Q: The target is a RelE/ParE family toxin of a type II toxin-antitoxin system from Zoogloeaceae, with the sequence: MSTRVAVRITRNFERNLDEIETFLTHADVPDAFDRLLDELSEQVIPTLERHPDIGRDYLMRPTDSIEAQLKREAVIGLLNARDDSGNIREYVLKHYLILYLWLPESLHLLAIRHQRQLAFDLGRADPAS

The starting nanobody, numbered sequentially along its chain, is: QVQLQESGGGLVQAGGSLRLSCAASGHRIILYIMGWFRQAPGKEREFVGAIRGSGGSTSYADSVKDRFTISRDNAKNTVYLEMNNLKPEDTAVYYCAAMSLWVPLVENPELYEYWGQGTQVTVSS

A: Every structure and binding effect discussed here is computed, and none is measured.

Q: The first trial changes the binder's valine 103 to lysine, in CDR3. The valine rests against the target's Ala6. What happens?

A: The variant ranks far lower, and no reliable bound arrangement emerges. A long, charged side chain probably fits poorly against this small nonpolar patch of strand. Valine stays.

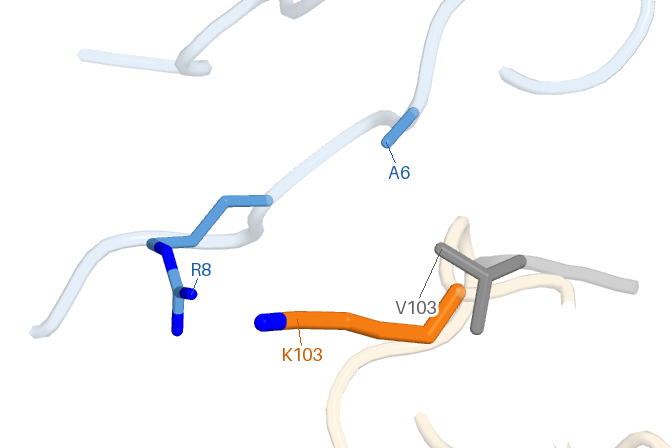
Valine 103 to lysine on the earlier pose, near the target's Ala6 and Arg8, with the old side chain gray, the new orange and target residues blue. Here and below, any dashes link polar atoms that lie close in one sampled model; the text follows the consensus of the predictions, so the two can differ.

Q: What about tyrosine 32 to tryptophan, in CDR1? The tyrosine touches the target's Glu14 and hydrogen-bonds to it.

A: The ranking is essentially unchanged. Tryptophan also donates a hydrogen bond to Glu14, which may make it an adequate replacement. The incumbent, the best design so far, keeps tyrosine.

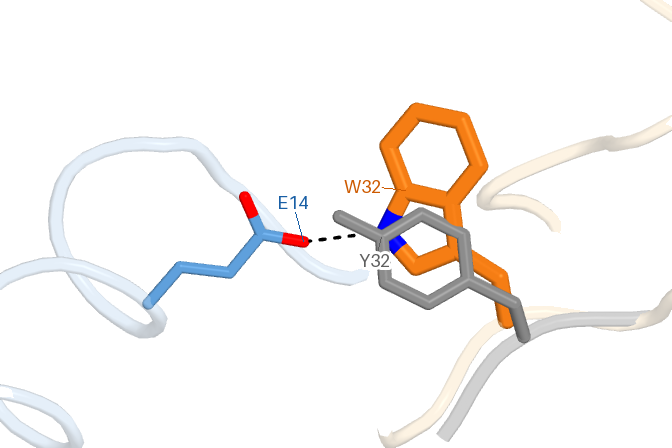
Tyrosine 32 to tryptophan, beside the target's Glu14.

Q: And arginine 28 to phenylalanine? This CDR1 arginine forms salt bridges with the target's Glu21 and Asp34 and lies against Phe33 and Leu37.

A: That is predicted to strengthen binding, and it joins the incumbent. The ring gives up the salt bridges but contacts the target's Glu14, Leu17, Asp18, Phe33 and Leu37. Covering this partly hydrophobic helical surface plausibly makes up for charge pairs that water competes for.

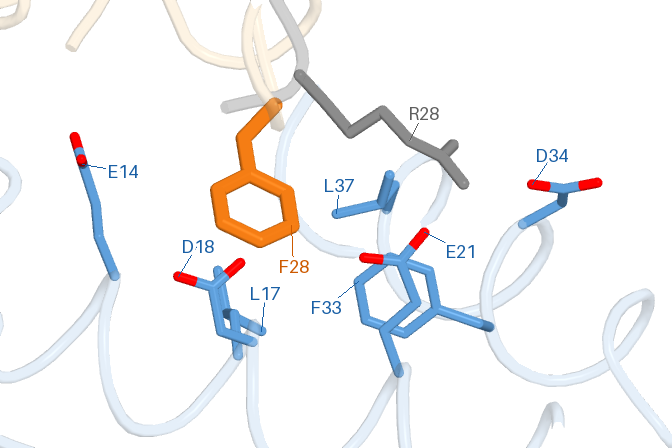
Arginine 28 to phenylalanine, among the target's Glu14, Leu17, Asp18, Glu21, Phe33, Asp34 and Leu37.

Q: In CDR2, serine 54 hydrogen-bonds to the target's Glu42. How does serine 54 to glycine fare?

A: It ranks about level, so serine remains. Glycine only grazes the target's Ser41 and Glu42, suggesting that the lost hydrogen bonds contribute little overall.

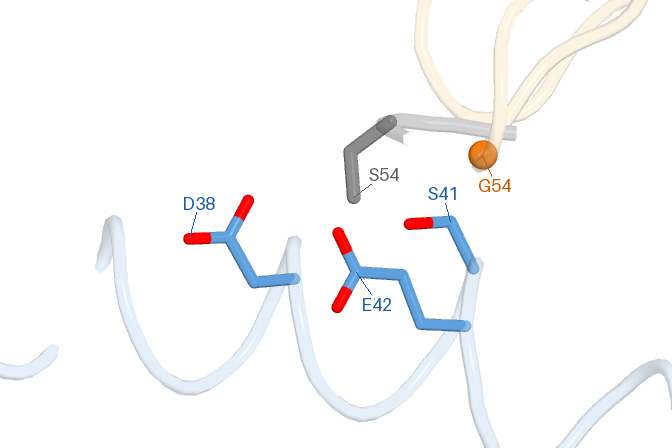
Serine 54 to glycine, near the target's Asp38, Ser41 and Glu42.

Q: Next is leucine 101 to valine, in CDR3, where leucine leans on the target's Ala6 and Arg8.

A: The calculation has no real preference, and leucine is retained. The shorter valine loses Ala6 but still meets Arg8, which seems to be enough.

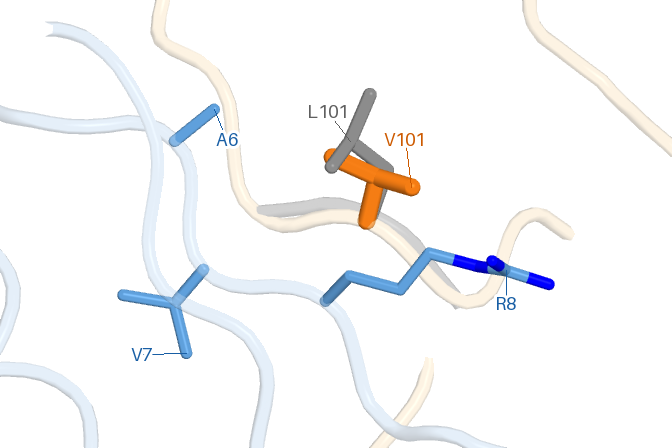
Leucine 101 to valine, alongside the target's Ala6, Val7 and Arg8.

Q: Now take phenylalanine 28 to tyrosine, serine 54 to threonine and leucine 101 to isoleucine together. The old residues meet the target's surface around Leu17 and Leu37, its Glu42, and its Ala6 and Arg8, respectively.

A: The set is computed to be unfavorable and is dropped. Tyr28 hydrogen-bonds to the target's Asp18 and Glu21 but leaves Glu14, Thr54 hydrogen-bonds to Ser41 instead of Glu42, and Ile101 loses Ala6. New hydrogen bonds do not ensure a gain, though no single substitution can be blamed.

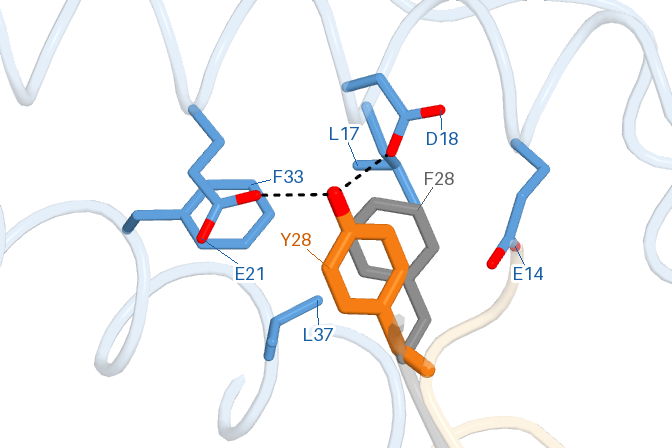
Phenylalanine 28 to tyrosine, with the target's Glu14, Leu17, Asp18, Glu21, Phe33 and Leu37.

Q: What of glycine 26 to valine, serine 54 to glycine and leucine 105 to asparagine? Of the old residues, only Ser54 has steady target contact, with Glu42.

A: The modelled interface improves, and all three are carried forward. Val26 brushes the target's Asp18, Gly54 skims Ser41, and Asn105 makes no lasting contact. Elsewhere, the binder's Trp102 gains the target's Pro46 and its Tyr114 hydrogen-bonds to Glu14, while its Arg52 leaves both Glu49 and the like-charged Arg4. Gly54 alone was neutral, so the gain presumably involves the other substitutions, perhaps through loop adjustments.

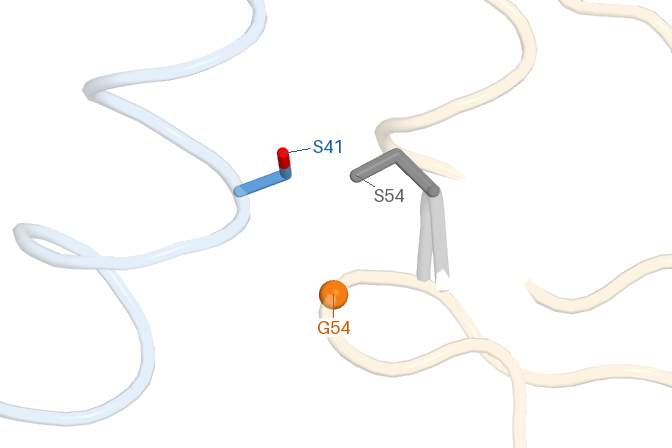
Serine 54 to glycine by the target's Ser41, with the old binder laid onto the new pose.

Q: Leucine 31, in CDR1, sits among the target's Ile9, Leu37, Leu40 and Ser41. What does leucine 31 to tyrosine do?

A: It is strongly disfavored by the calculation, which finds no convincing complex. This largely hydrophobic pocket between strand and helix probably cannot accommodate a bigger ring with a polar tip. Leucine stays.

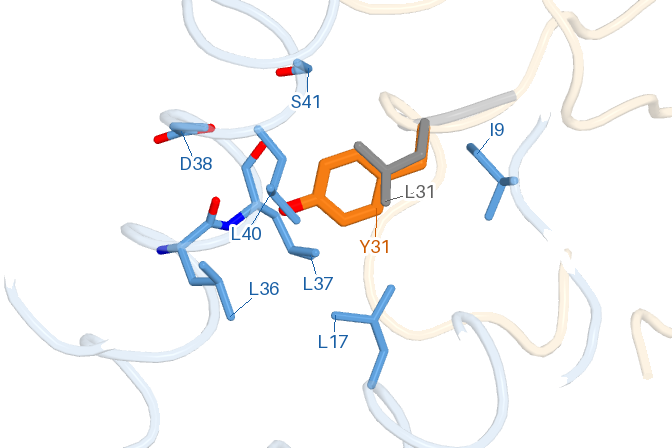
Leucine 31 to tyrosine on the earlier pose, amid the target's Ile9, Leu17, Leu37, Leu40 and Ser41.

Q: And asparagine 108 to proline, at a CDR3 position with no stable target contact?

A: The ranking hardly moves, and the incumbent stands. Proline also stays clear of the target, and the loop apparently tolerates its rigidity.

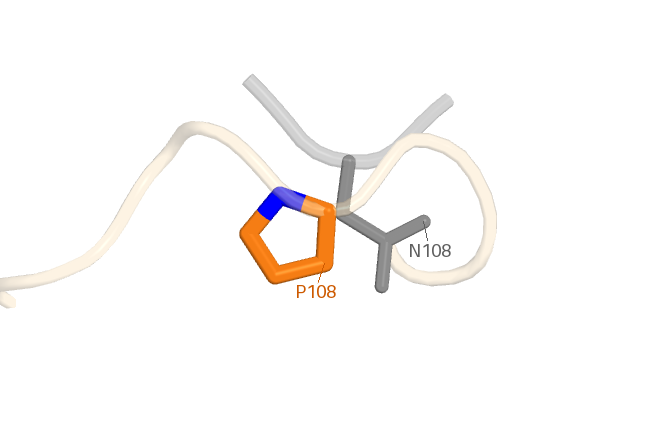
Asparagine 108 to proline, with no target residue close enough to draw.

Q: Leucine 101 to valine returns on the present incumbent, where leucine still touches the target's Ala6 and Arg8. What is the result?

A: It is again neutral and is not adopted. As before, valine keeps only Arg8, so this position's contact with Ala6 looks dispensable.

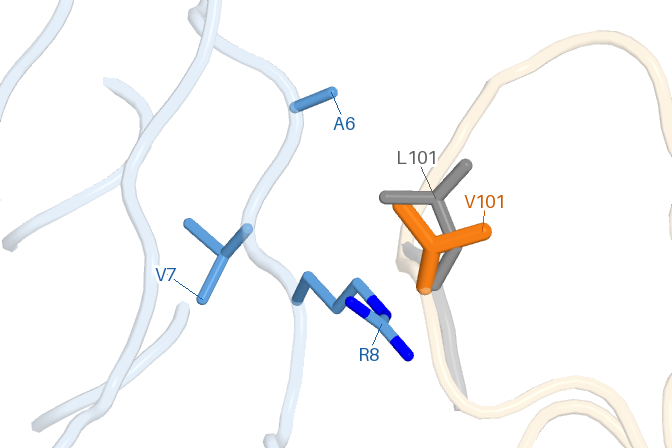
Leucine 101 to valine, next to the target's Ala6, Val7 and Arg8.

Q: Consider valine 26 to leucine, serine 100 to lysine and leucine 101 to tryptophan. Val26 grazes the target's Asp18, Ser100 pairs backbone to backbone with Ile9, and Leu101 meets Ala6 and Arg8.

A: The combination ranks much lower and is discarded. Leu26 has no steady contact, Trp101 retains only Arg8, and Lys100 gains a salt bridge to the target's Glu14 but loses the backbone bond to Ile9. Disturbed strand pairing is a plausible cause, although the substitutions are not separated.

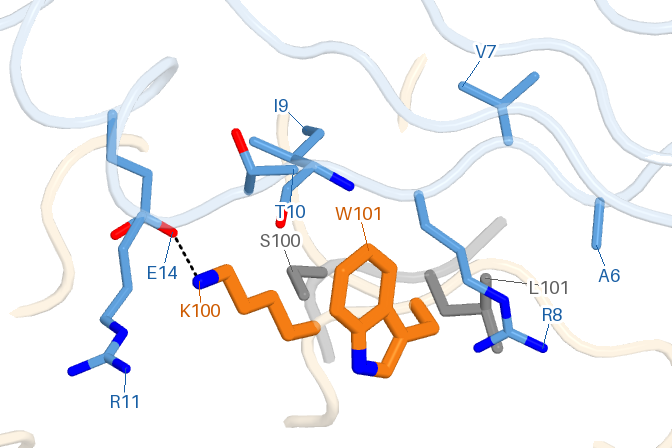
Serine 100 to lysine and leucine 101 to tryptophan, along the target's Ala6 through Arg11 and Glu14.

Q: How about phenylalanine 28 to methionine? The ring currently covers the target's Glu14, Leu17, Asp18 and Leu37.

A: The two rank alike, and phenylalanine is kept. Methionine reaches much the same surface, trading Asp18 for Phe33, so an aromatic ring seems unnecessary.

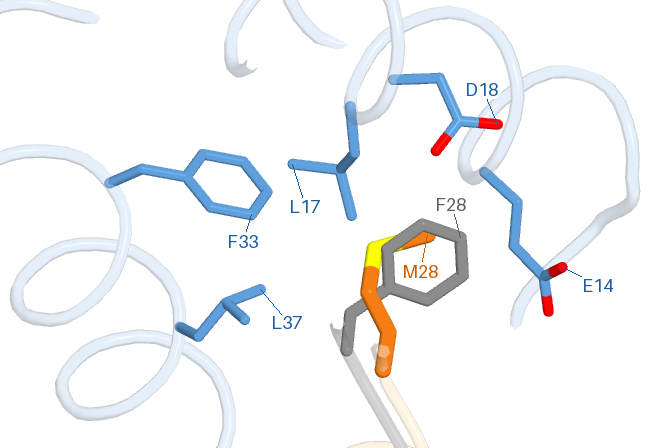
Phenylalanine 28 to methionine, with the target's Glu14, Leu17, Asp18, Phe33 and Leu37.

Q: And glycine 55 to proline, in CDR2, where glycine has no persistent contact with the target?

A: Predicted binding is about the same, so glycine remains. Proline makes no steady contact either, which probably explains the indifference.

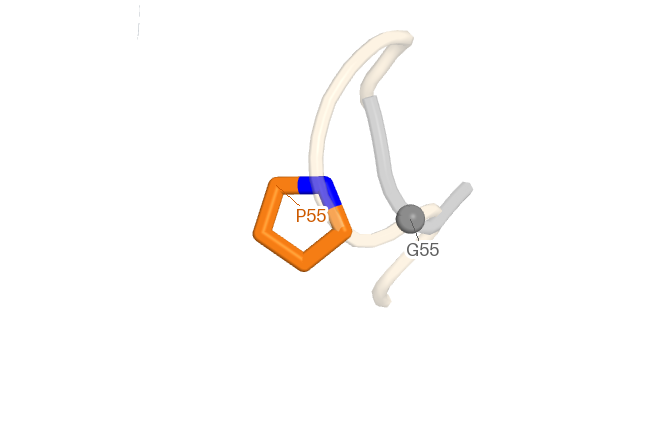
Glycine 55 to proline, with no target residue near enough to show.

Q: What follows from valine 26 to glycine, phenylalanine 28 to arginine and valine 106 to threonine? Val26 brushes the target's Asp18, Phe28 lies over the patch around Leu17, and Val106 has no steady contact.

A: The variant roughly ties with the incumbent and does not replace it. Arg28 restores its salt bridges to the target's Glu21 and Asp34, while Gly26 and Thr106 make no lasting contact. Phenylalanine's earlier advantage may therefore depend on context, or be offset here by the other substitutions.

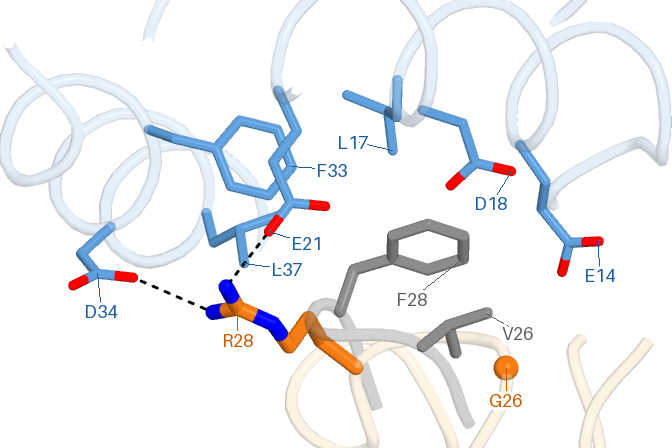
Phenylalanine 28 to arginine and valine 26 to glycine, near the target's Glu14, Leu17, Asp18, Glu21, Asp34 and Leu37.

Q: Another trial combines phenylalanine 28 to isoleucine, tyrosine 32 to arginine and leucine 101 to phenylalanine. The old residues contact the target's Leu17 patch, its Glu14, and its Ala6 and Arg8, respectively.

A: This is computed to be highly unfavorable and is set aside. The predicted placement is too uncertain to reveal new contacts. Altering several interface side chains at once may spoil the fit, but the responsible change is unknown.

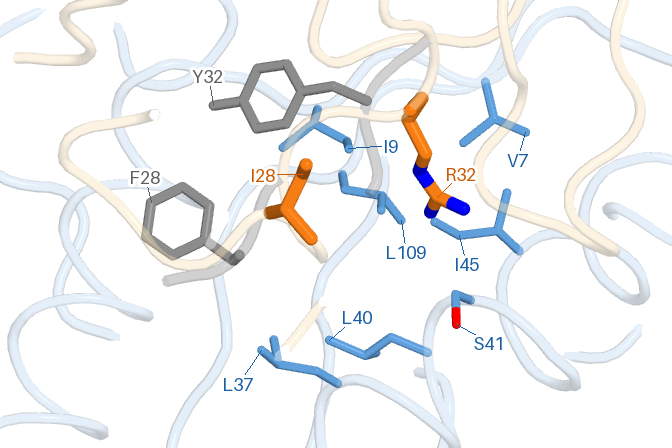
Tyrosine 32 to arginine and phenylalanine 28 to isoleucine on the earlier pose, with target residues including Val7, Ile9, Leu37 and Ile45.

Q: Glutamate 113, in CDR3, forms a salt bridge with the target's Arg8. What about glutamate 113 to aspartate?

A: The calculation favors it, and it enters the incumbent. Aspartate makes the same salt bridge, so the contacts do not explain the gain. Its shorter side chain may hold the charge with less loss of flexibility.

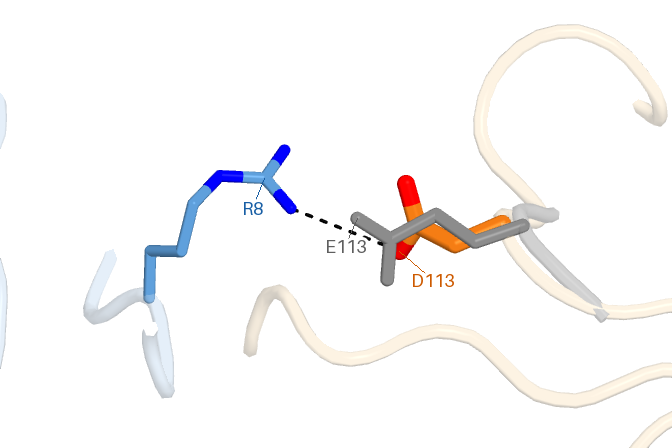
Glutamate 113 to aspartate, facing the target's Arg8.

Q: And leucine 101 to proline, with leucine still against the target's Ala6 and Arg8?

A: The modelled interface deteriorates, so leucine is retained. Proline contacts the target's Ile9 and Ile45 instead, and the binder's Phe28, Ile30 and Tyr32 give up some packing. Since valine is tolerated, proline's constrained backbone may be distorting the segment that pairs with the target's strand.

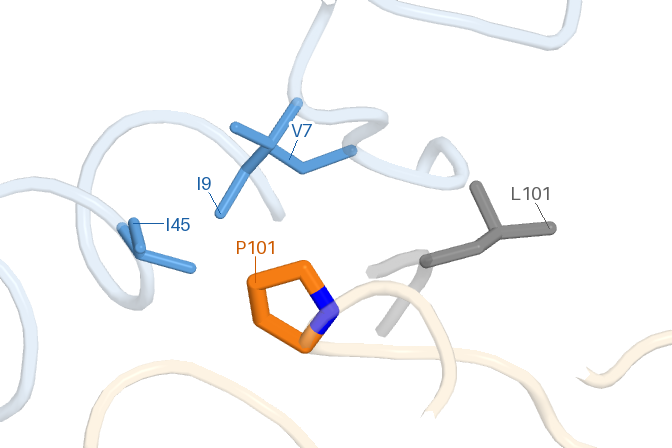
Leucine 101 to proline near the target's Val7, Ile9 and Ile45, with the old binder laid onto the new pose.

Q: Which design ranks highest overall?

A: It carries glycine 26 to valine, arginine 28 to phenylalanine, serine 54 to glycine, leucine 105 to asparagine and glutamate 113 to aspartate. It ranks far above the start, with a confidently predicted interface. Its sequence is: QVQLQESGGGLVQAGGSLRLSCAASVHFIILYIMGWFRQAPGKEREFVGAIRGGGGSTSYADSVKDRFTISRDNAKNTVYLEMNNLKPEDTAVYYCAAMSLWVPNVENPELYDYWGQGTQVTVSS

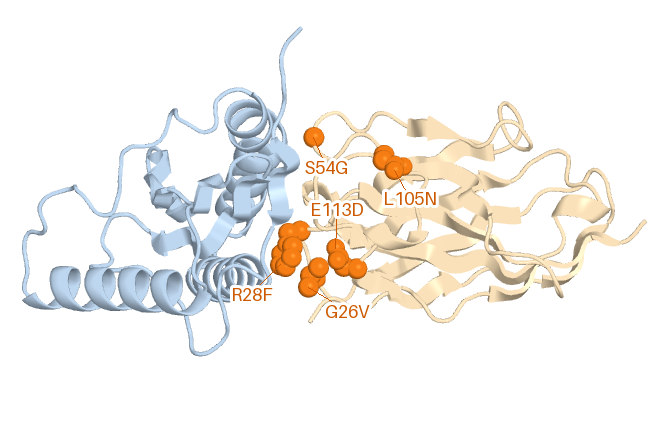
The final complex, with the target pale blue, the binder pale orange and side chains that differ from the start as orange spheres.

Q: What does this target want from a binder?

A: The predictions favor a CDR3 that pairs with the target's strand, with binder Ser100 and Trp102 making backbone hydrogen bonds to Ile9 and Val7. Trp102 also lies against the target's Ser41, Ile45, Pro46 and Glu49. Leucine or valine suits position 101, the small nonpolar Val103 suits the target's Ala6, and an acid at 113, preferably aspartate, complements its Arg8.

In CDR1, they favor leucine at 31 in the hydrophobic pocket, with Ile30 alongside, and an aromatic hydrogen-bond donor at 32 for the target's Glu14. Phenylalanine or methionine suits position 28, though arginine can compete in some contexts. Binder His27 and Tyr114 add hydrogen bonds to the target's Glu21 and to its Arg11 and Glu14, while positions 54, 55 and 108 appear permissive.

The calculations argue against lysine at 103, tyrosine at 31 and proline at 101 and, less certainly, against trading the backbone pairing at 100 for a salt bridge.